# Substitutions in a minibinder against a glutathione synthase superfamily protein

The target is an S-(hydroxymethyl)glutathione synthase superfamily protein from Gammaproteobacteria.

Target sequence: MKGSCLCGAIQYEVNQFSGNIYQCHCKLCRVQGGSSSNSGAIVPLNDLVWIKGQPKTWVKDTGFTSSFCDNCGAPVPNRLRGLEYFWVPVGCLDGDSFKVVANIYLDSKASWSTVSSDGDCYEQRPEIDELISMLIGGRHA

Starting minibinder, the first reference: GGEEEEAEEEEEELSKASRALWGIQHDLQLRMEKAEERAAAGEDPAAAMREFFAAKRIFDEIDEILEEIIERRVELRQ

Structure prediction before any mutation:
């Protein structure tokens, strides 16, 4: 599945994408996305291939990371700090047949937002291993 | 091979540790953001900033641990 920024200067491909996505309602994700939530996927490093361009990255002093196209401002994938996974902004992918499997940080949800009851709902978050398993389609050993 | 199997087990354990530590860092990050919001609102700003830097210190220590884990995992794959 292909993805890009708005202007096309950054292009990438996600191989073996599960189609599972999550929505994070924490304040940081709401600010980063400029919206009621930020919708993402998590994919292994080896499943993402950069086709064109190079992201610009900004890191807040709290460690929060934004990667984006410095020509058009659109978000692009960024590596999860210290992990062998990319976070992927799913709105930038060239498909829309995705399933929301989790809503996290509902205790920080915007009061003007309505959340579908599809997927698991968390006031905060599940264990990170569990979230990653849900998003990549992994199985308990 | 016993040495290859032991290396694969250690690598997997380190991978699990990294994911758990990442989750703790995320929690600390949210604590730091809430402390900044309280300080900006004038809600006991000195105490709020003490909480911020306490959480940041732990966050940075975890970064060092994650770097060591990454280096060890690279060694295990050679």

All structures and binding outcomes here are computational predictions, and none has been measured.

## Step 1: W22D + F59Y

In the binder's first helix, W22 rests against target L80, R81, L83 and I128. In its second, F59 meets target G63 and R81. What follows from W22D + F59Y?

The modelled interface deteriorates. D22 keeps only target L83, and Y59 only G63. Reduced cover around R81 may matter, but the pair leaves the cause open. The reference stays.

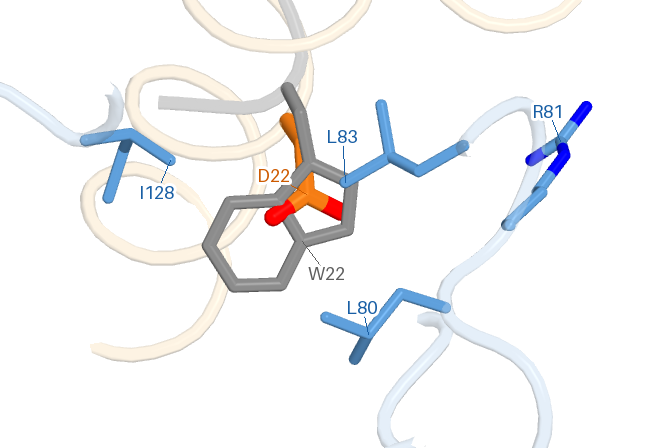
W22D near target L80, R81, L83 and I128, with the old side chain gray, the new one orange and target residues blue. Here and below, any dashes link polar atoms that lie close in one sampled model; the text follows the consensus of the predictions, so the two can differ.

## Step 2: W22D

What if W22D comes alone, removing the binder's large ring from target L80, R81, L83 and I128?

Predicted binding is about the same, so the reference stands. D22 touches target L83 and I128 and forms a salt bridge with R125, which binder G23 and D27 release. The new bridge may offset the lost contacts. Step 1's loss therefore seems to involve F59Y, alone or in combination.

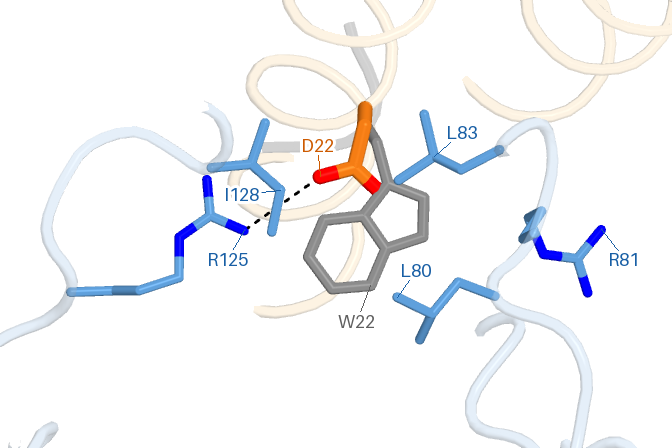
W22D with target L80, R81, L83, R125 and I128.

## Step 3: F59D + R77M

Binder F59 lies against target G63 and R81, while R77, near the end of the second helix, pairs with target E84. How does F59D + R77M fare?

The model sees little difference, and neither substitution is kept. D59 merely grazes target T62, and M77 has no lasting partner. Binder R73 still pairs with E84, which may make R77 dispensable.

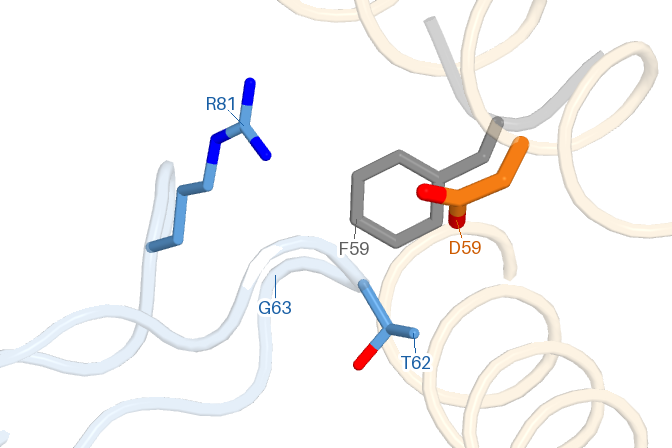
F59D with target T62, G63 and R81.

## Step 4: Q29N + L30Y

In the first helix, binder Q29 brushes target L28, T62, G63 and F64, and L30 contacts C26, L28 and Y105. What does Q29N + L30Y do?

This variant is expected to be a weaker binder and is dropped. N29 hydrogen-bonds to target T62, while Y30 touches Y105 and Q124 and hydrogen-bonds to D107. Binder E33 loses its salt bridge to target K60, so the new bonds may come at the price of a shifted fit.

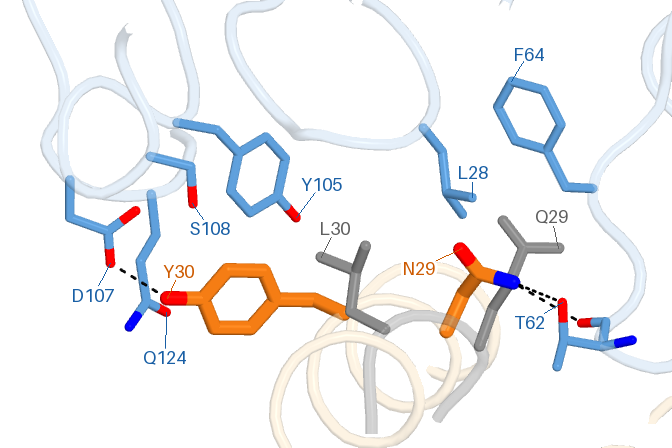
Q29N + L30Y with target L28, T62, F64, Y105, D107, S108 and Q124.

## Step 5: F52Y + R77E

Binder F52, in the second helix, touches target T62, and R77 bridges to target E84. What is the effect of F52Y + R77E?

Predicted binding holds level, leaving the reference in place. Y52 keeps the T62 contact, as a similar ring might, and E77 finds no steady partner. Even charge reversal at 77 appears tolerable.

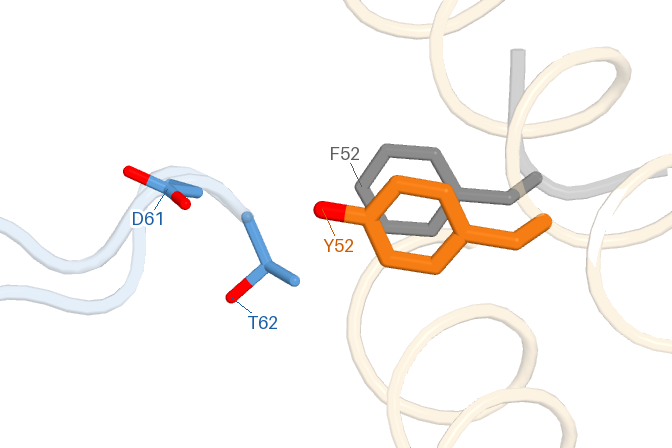
F52Y with target D61 and T62.

## Step 6: M32N

Binder M32, in the first helix, leans on target loop residue T62. How does M32N change things?

The design is less likely to bind, by the model, and is set aside. It cannot be placed reliably on the target, so its contacts offer no explanation. Asparagine is shorter and suits helices less well, either of which could matter.

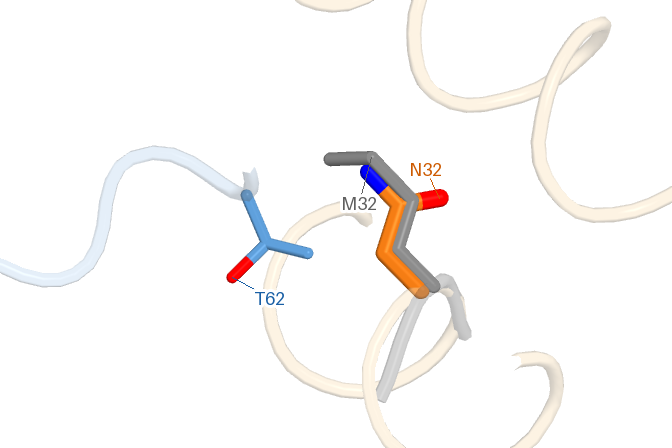
M32N beside target T62.

## Step 7: R19E + E33R

Binder R19 touches target I132 and forms a salt bridge with D129. Binder E33 contacts target L28, bridges to K60 and hydrogen-bonds to T62. What comes of R19E + E33R?

The result is a large predicted loss, with no dependable bound structure, and the reference stays. In the earlier arrangement, both new residues would face like charges. Repulsion is plausible, though neither substitution is tested alone.

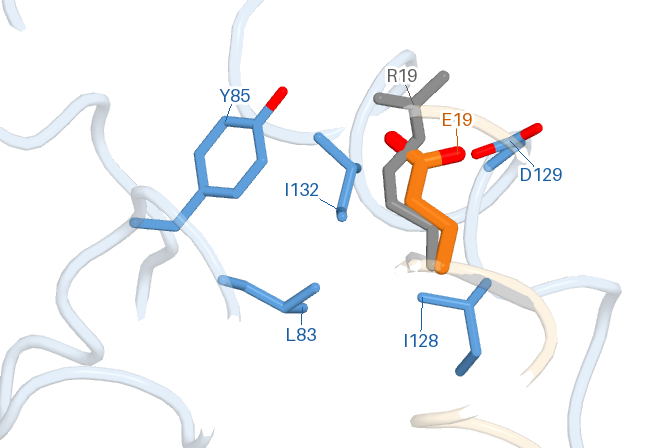
R19E, with the variant overlaid on the earlier design's pose, near target L83, Y85, I128, D129 and I132.

## Step 8: L30P

Binder L30 sits against target C26, L28 and Y105. What happens with L30P, within the first helix?

The prediction hardly moves, and the substitution is not retained. P30 makes no persistent target contact, suggesting that the leucine contributes little. Proline usually disrupts helices, and the contacts do not explain its tolerance here.

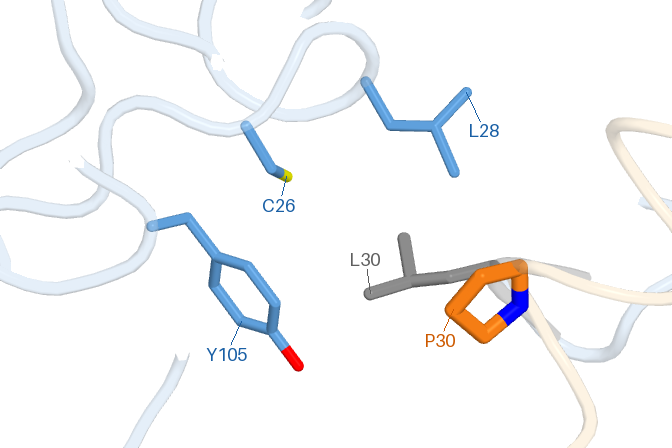
L30P with target C26, L28 and Y105.

## Step 9: W22F + F52K

Binder W22 covers target L80, R81, L83 and I128, and F52 touches target T62. How does W22F + F52K compare?

The modelled interface improves, and this becomes the reference. F22 preserves the tryptophan's partners, while K52 exchanges T62 for a salt bridge with target D61. Adding a charge pair while keeping the aromatic contacts could explain the gain, though the two contributions are not separated.

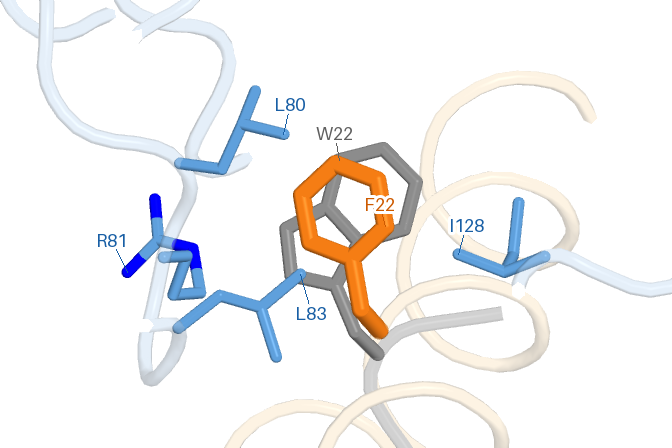
W22F with target L80, R81, L83 and I128.

## Step 10: E33K

Binder E33 touches target L28, pairs with K60 and hydrogen-bonds to T62. What does E33K bring?

Expected binding is essentially unchanged, so E33 stays. K33 lies against target K27 and L28, while binder Q29 gains target F64 and binder K56 gains T62, perhaps compensating. A positive charge at 33 is thus tolerable in this design, which cautions against blaming step 7 on that charge alone.

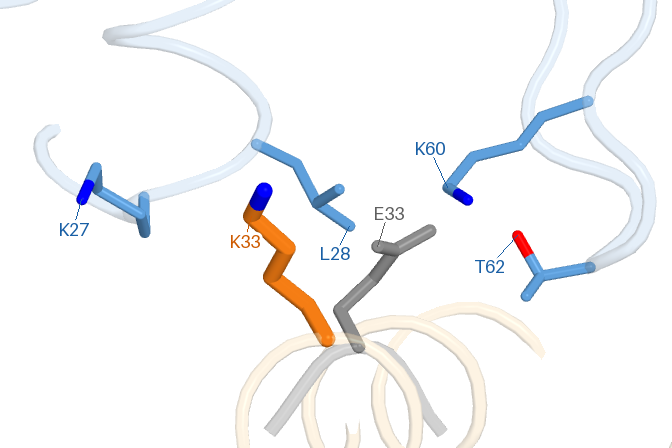
E33K with target K27, L28, K60 and T62.

## Step 11: F22W + H26Y

Binder F22 contacts target L80, R81, L83 and I128, and H26, a helical turn away, meets target Y105. Where does F22W + H26Y lead?

There is no clear predicted change, and the reference remains. W22 has the same partners, and Y26 touches target C26 as well as Y105. Either ring seems to serve at 22, hinting that K52 mattered in step 9, although H26Y clouds the comparison.

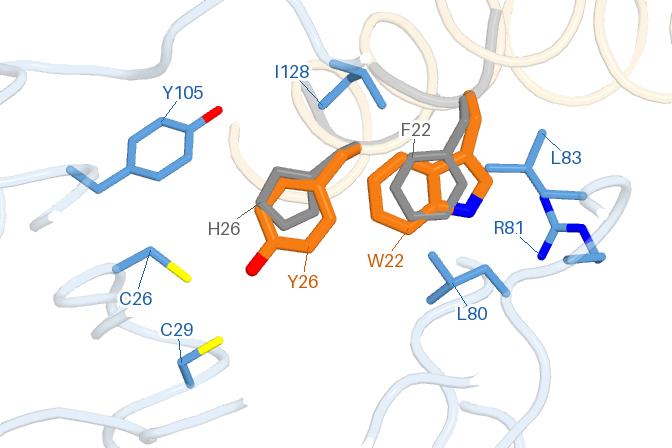
F22W + H26Y with target C26, C29, L80, R81, L83, Y105 and I128.

## Step 12: Q29M

In the current reference, binder Q29 hydrogen-bonds to the backbone of target G63. What is the outcome of Q29M?

The substitution is predicted to boost binding and is carried forward. M29 gives up the hydrogen bond and settles against target L28, T62 and F64. A flexible nonpolar chain probably suits this largely hydrophobic patch better than an amide does.

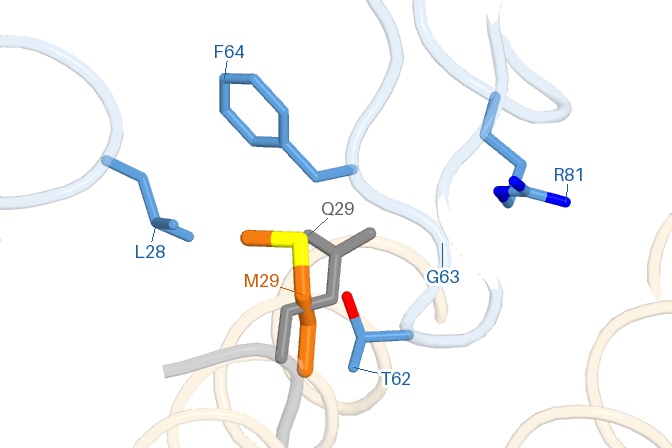
Q29M with target L28, T62, G63, F64 and R81.

## Step 13: E36Y + R77H

Binder E36, late in the first helix, bridges to target K60 but also sits near the negatively charged D61. Binder R77 pairs with target E84. What does E36Y + R77H yield?

It gives a predicted loss and is discarded. Y36 hydrogen-bonds to target D61 and touches T62, while H77 has no stable contact. Since earlier variants tolerate losing R77, the missing K60 bridge is the likelier cause, though unproven.

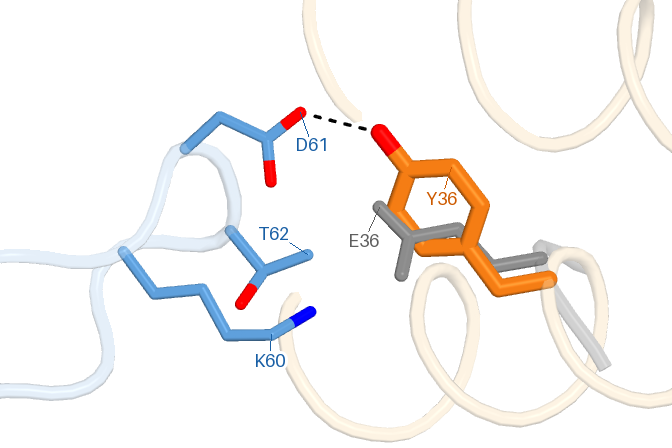
E36Y with target K60, D61 and T62.

## Step 14: F22I

Binder F22 spans target L80, R81, L83 and I128. How does the design respond to F22I?

The modelled interface deteriorates sharply, and F22 stays. I22 reaches only target L83. Isoleucine apparently lacks the reach of a ring, and unlike the aspartate in step 2, it cannot compensate through a salt bridge with R125.

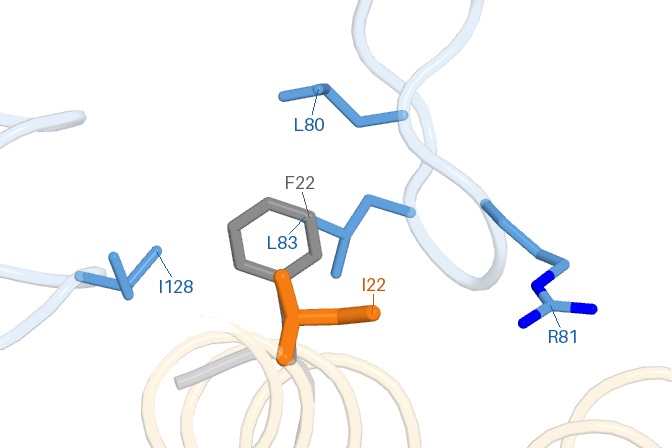
F22I with target L80, R81, L83 and I128.

## Step 15: F22L + M32Y

With binder F22 against target L80, R81, L83 and I128, and M32 against target T62, what does F22L + M32Y produce?

The variant is expected to be a much weaker binder, so the reference holds. L22 touches only target G82 and L83, whereas Y32 retains T62. The reduced coverage at 22 echoes step 14, although Y32 may also contribute.

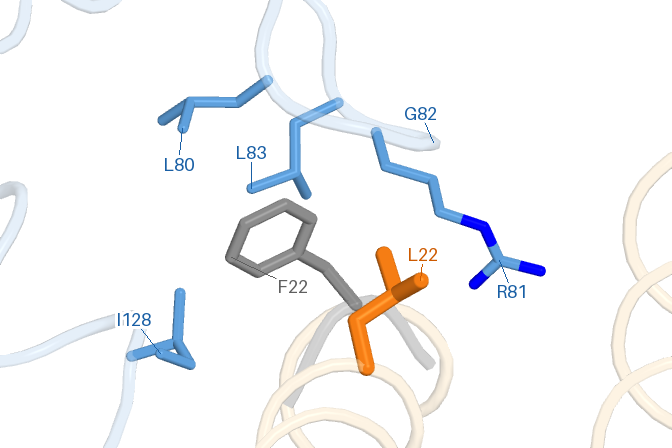
F22L with target L80, R81, G82, L83 and I128.

## Step 16: F22L + E36S

Binder F22 again starts against target L80, R81, L83 and I128, and E36 pairs with target K60. What about F22L + E36S?

This pair is predicted to diminish binding greatly and is not kept. L22 holds only target L83, and S36 makes no regular contact. Both leucine variants point toward position 22, but the lost K60 bridge could add to the cost.

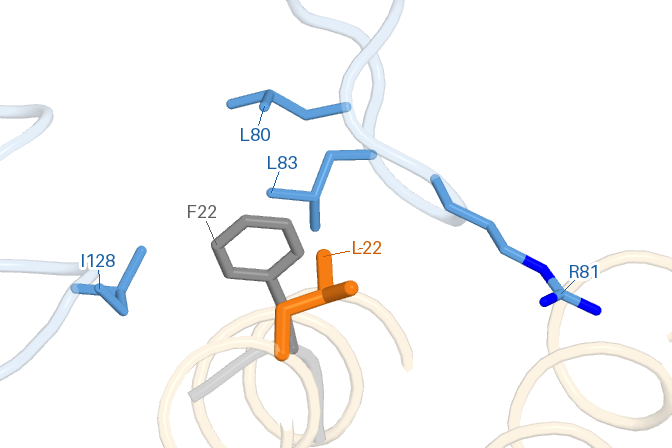
F22L with target L80, R81, L83 and I128.

## Step 17: F59Q + D63E

In the second helix, binder F59 contacts target G63 and R81, and binder D63 bridges to that same arginine. What results from F59Q + D63E?

By the model, binding becomes less likely, and the reference is unchanged. Q59 hydrogen-bonds to the backbone of target T62, and E63 keeps the R81 bridge. Losing the ring is tolerated in step 3, so these contacts do not readily explain the decline.

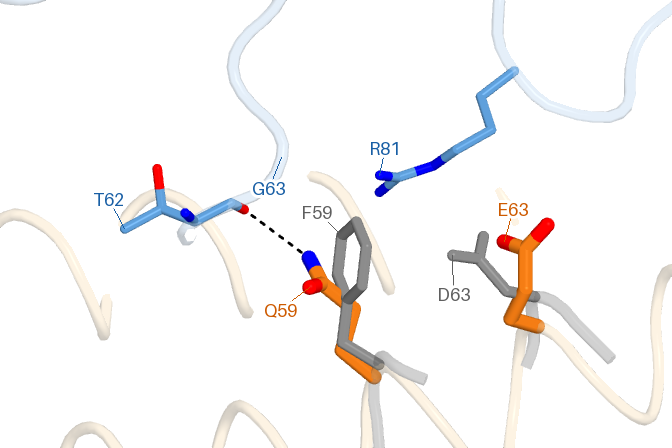
F59Q + D63E with target T62, G63 and R81.

## Step 18: R19N + M32K

Binder R19 touches target L83 and I132 and bridges to D129, while M32 rests on target T62. How does R19N + M32K turn out?

There is a predicted gain, and both substitutions enter the reference. N19 contacts target I128 and D129 without a salt bridge. K32 still touches T62 and adds a hydrogen bond to its backbone, and binder M29 gains target G63. Lysine's length and polar tip may suit this loop, but neither substitution can claim the credit alone.

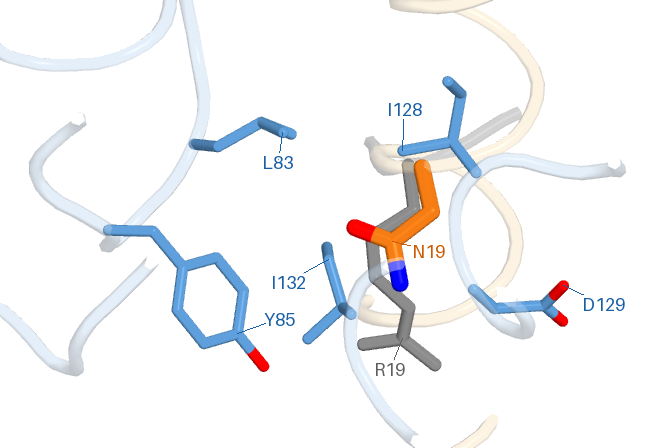
R19N with target L83, Y85, I128, D129 and I132.

## The resulting design and what the target favors

The best design carries R19N + W22F + Q29M + M32K + F52K. It has a confidently modelled interface and is expected to be a much stronger binder than the starting design.

Final sequence: GGEEEEAEEEEEELSKASNALFGIQHDLMLRKEKAEERAAAGEDPAAAMREKFAAKRIFDEIDEILEEIIERRVELRQ

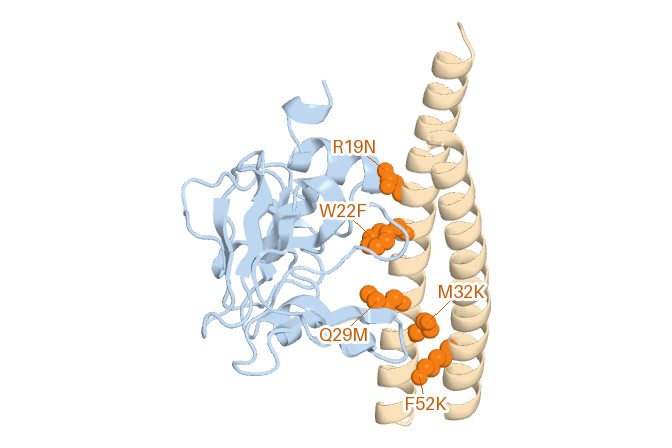
The final complex, with the target pale blue, the binder pale orange and side chains that differ from the start as orange spheres.

The predictions favor an aromatic ring at binder position 22, spanning target L80, R81, L83 and I128, and methionine at 29, against target L28, T62 and F64. Q29M is the only gain traced to a single substitution. Around the target's K60 to T62 stretch, they favor designs with glutamate at 36 facing K60, lysine at 52 facing D61 and a long chain such as lysine at 32 reaching T62, though these choices rest mostly on paired substitutions.

Binder H26, D27, D63 and R73 hold polar links to target Y105, R125, R81 and E84, respectively, but none is tested alone. Positions 30 and 77 appear more forgiving, 33 accepts lysine, and 19 does not seem to need its salt bridge.

The predictions argue against isoleucine or leucine at 22, asparagine at 32, and the joint charge reversal R19E + E33R. Aspartate at 22, which reaches target R125, is tolerated on its own but brings no predicted gain.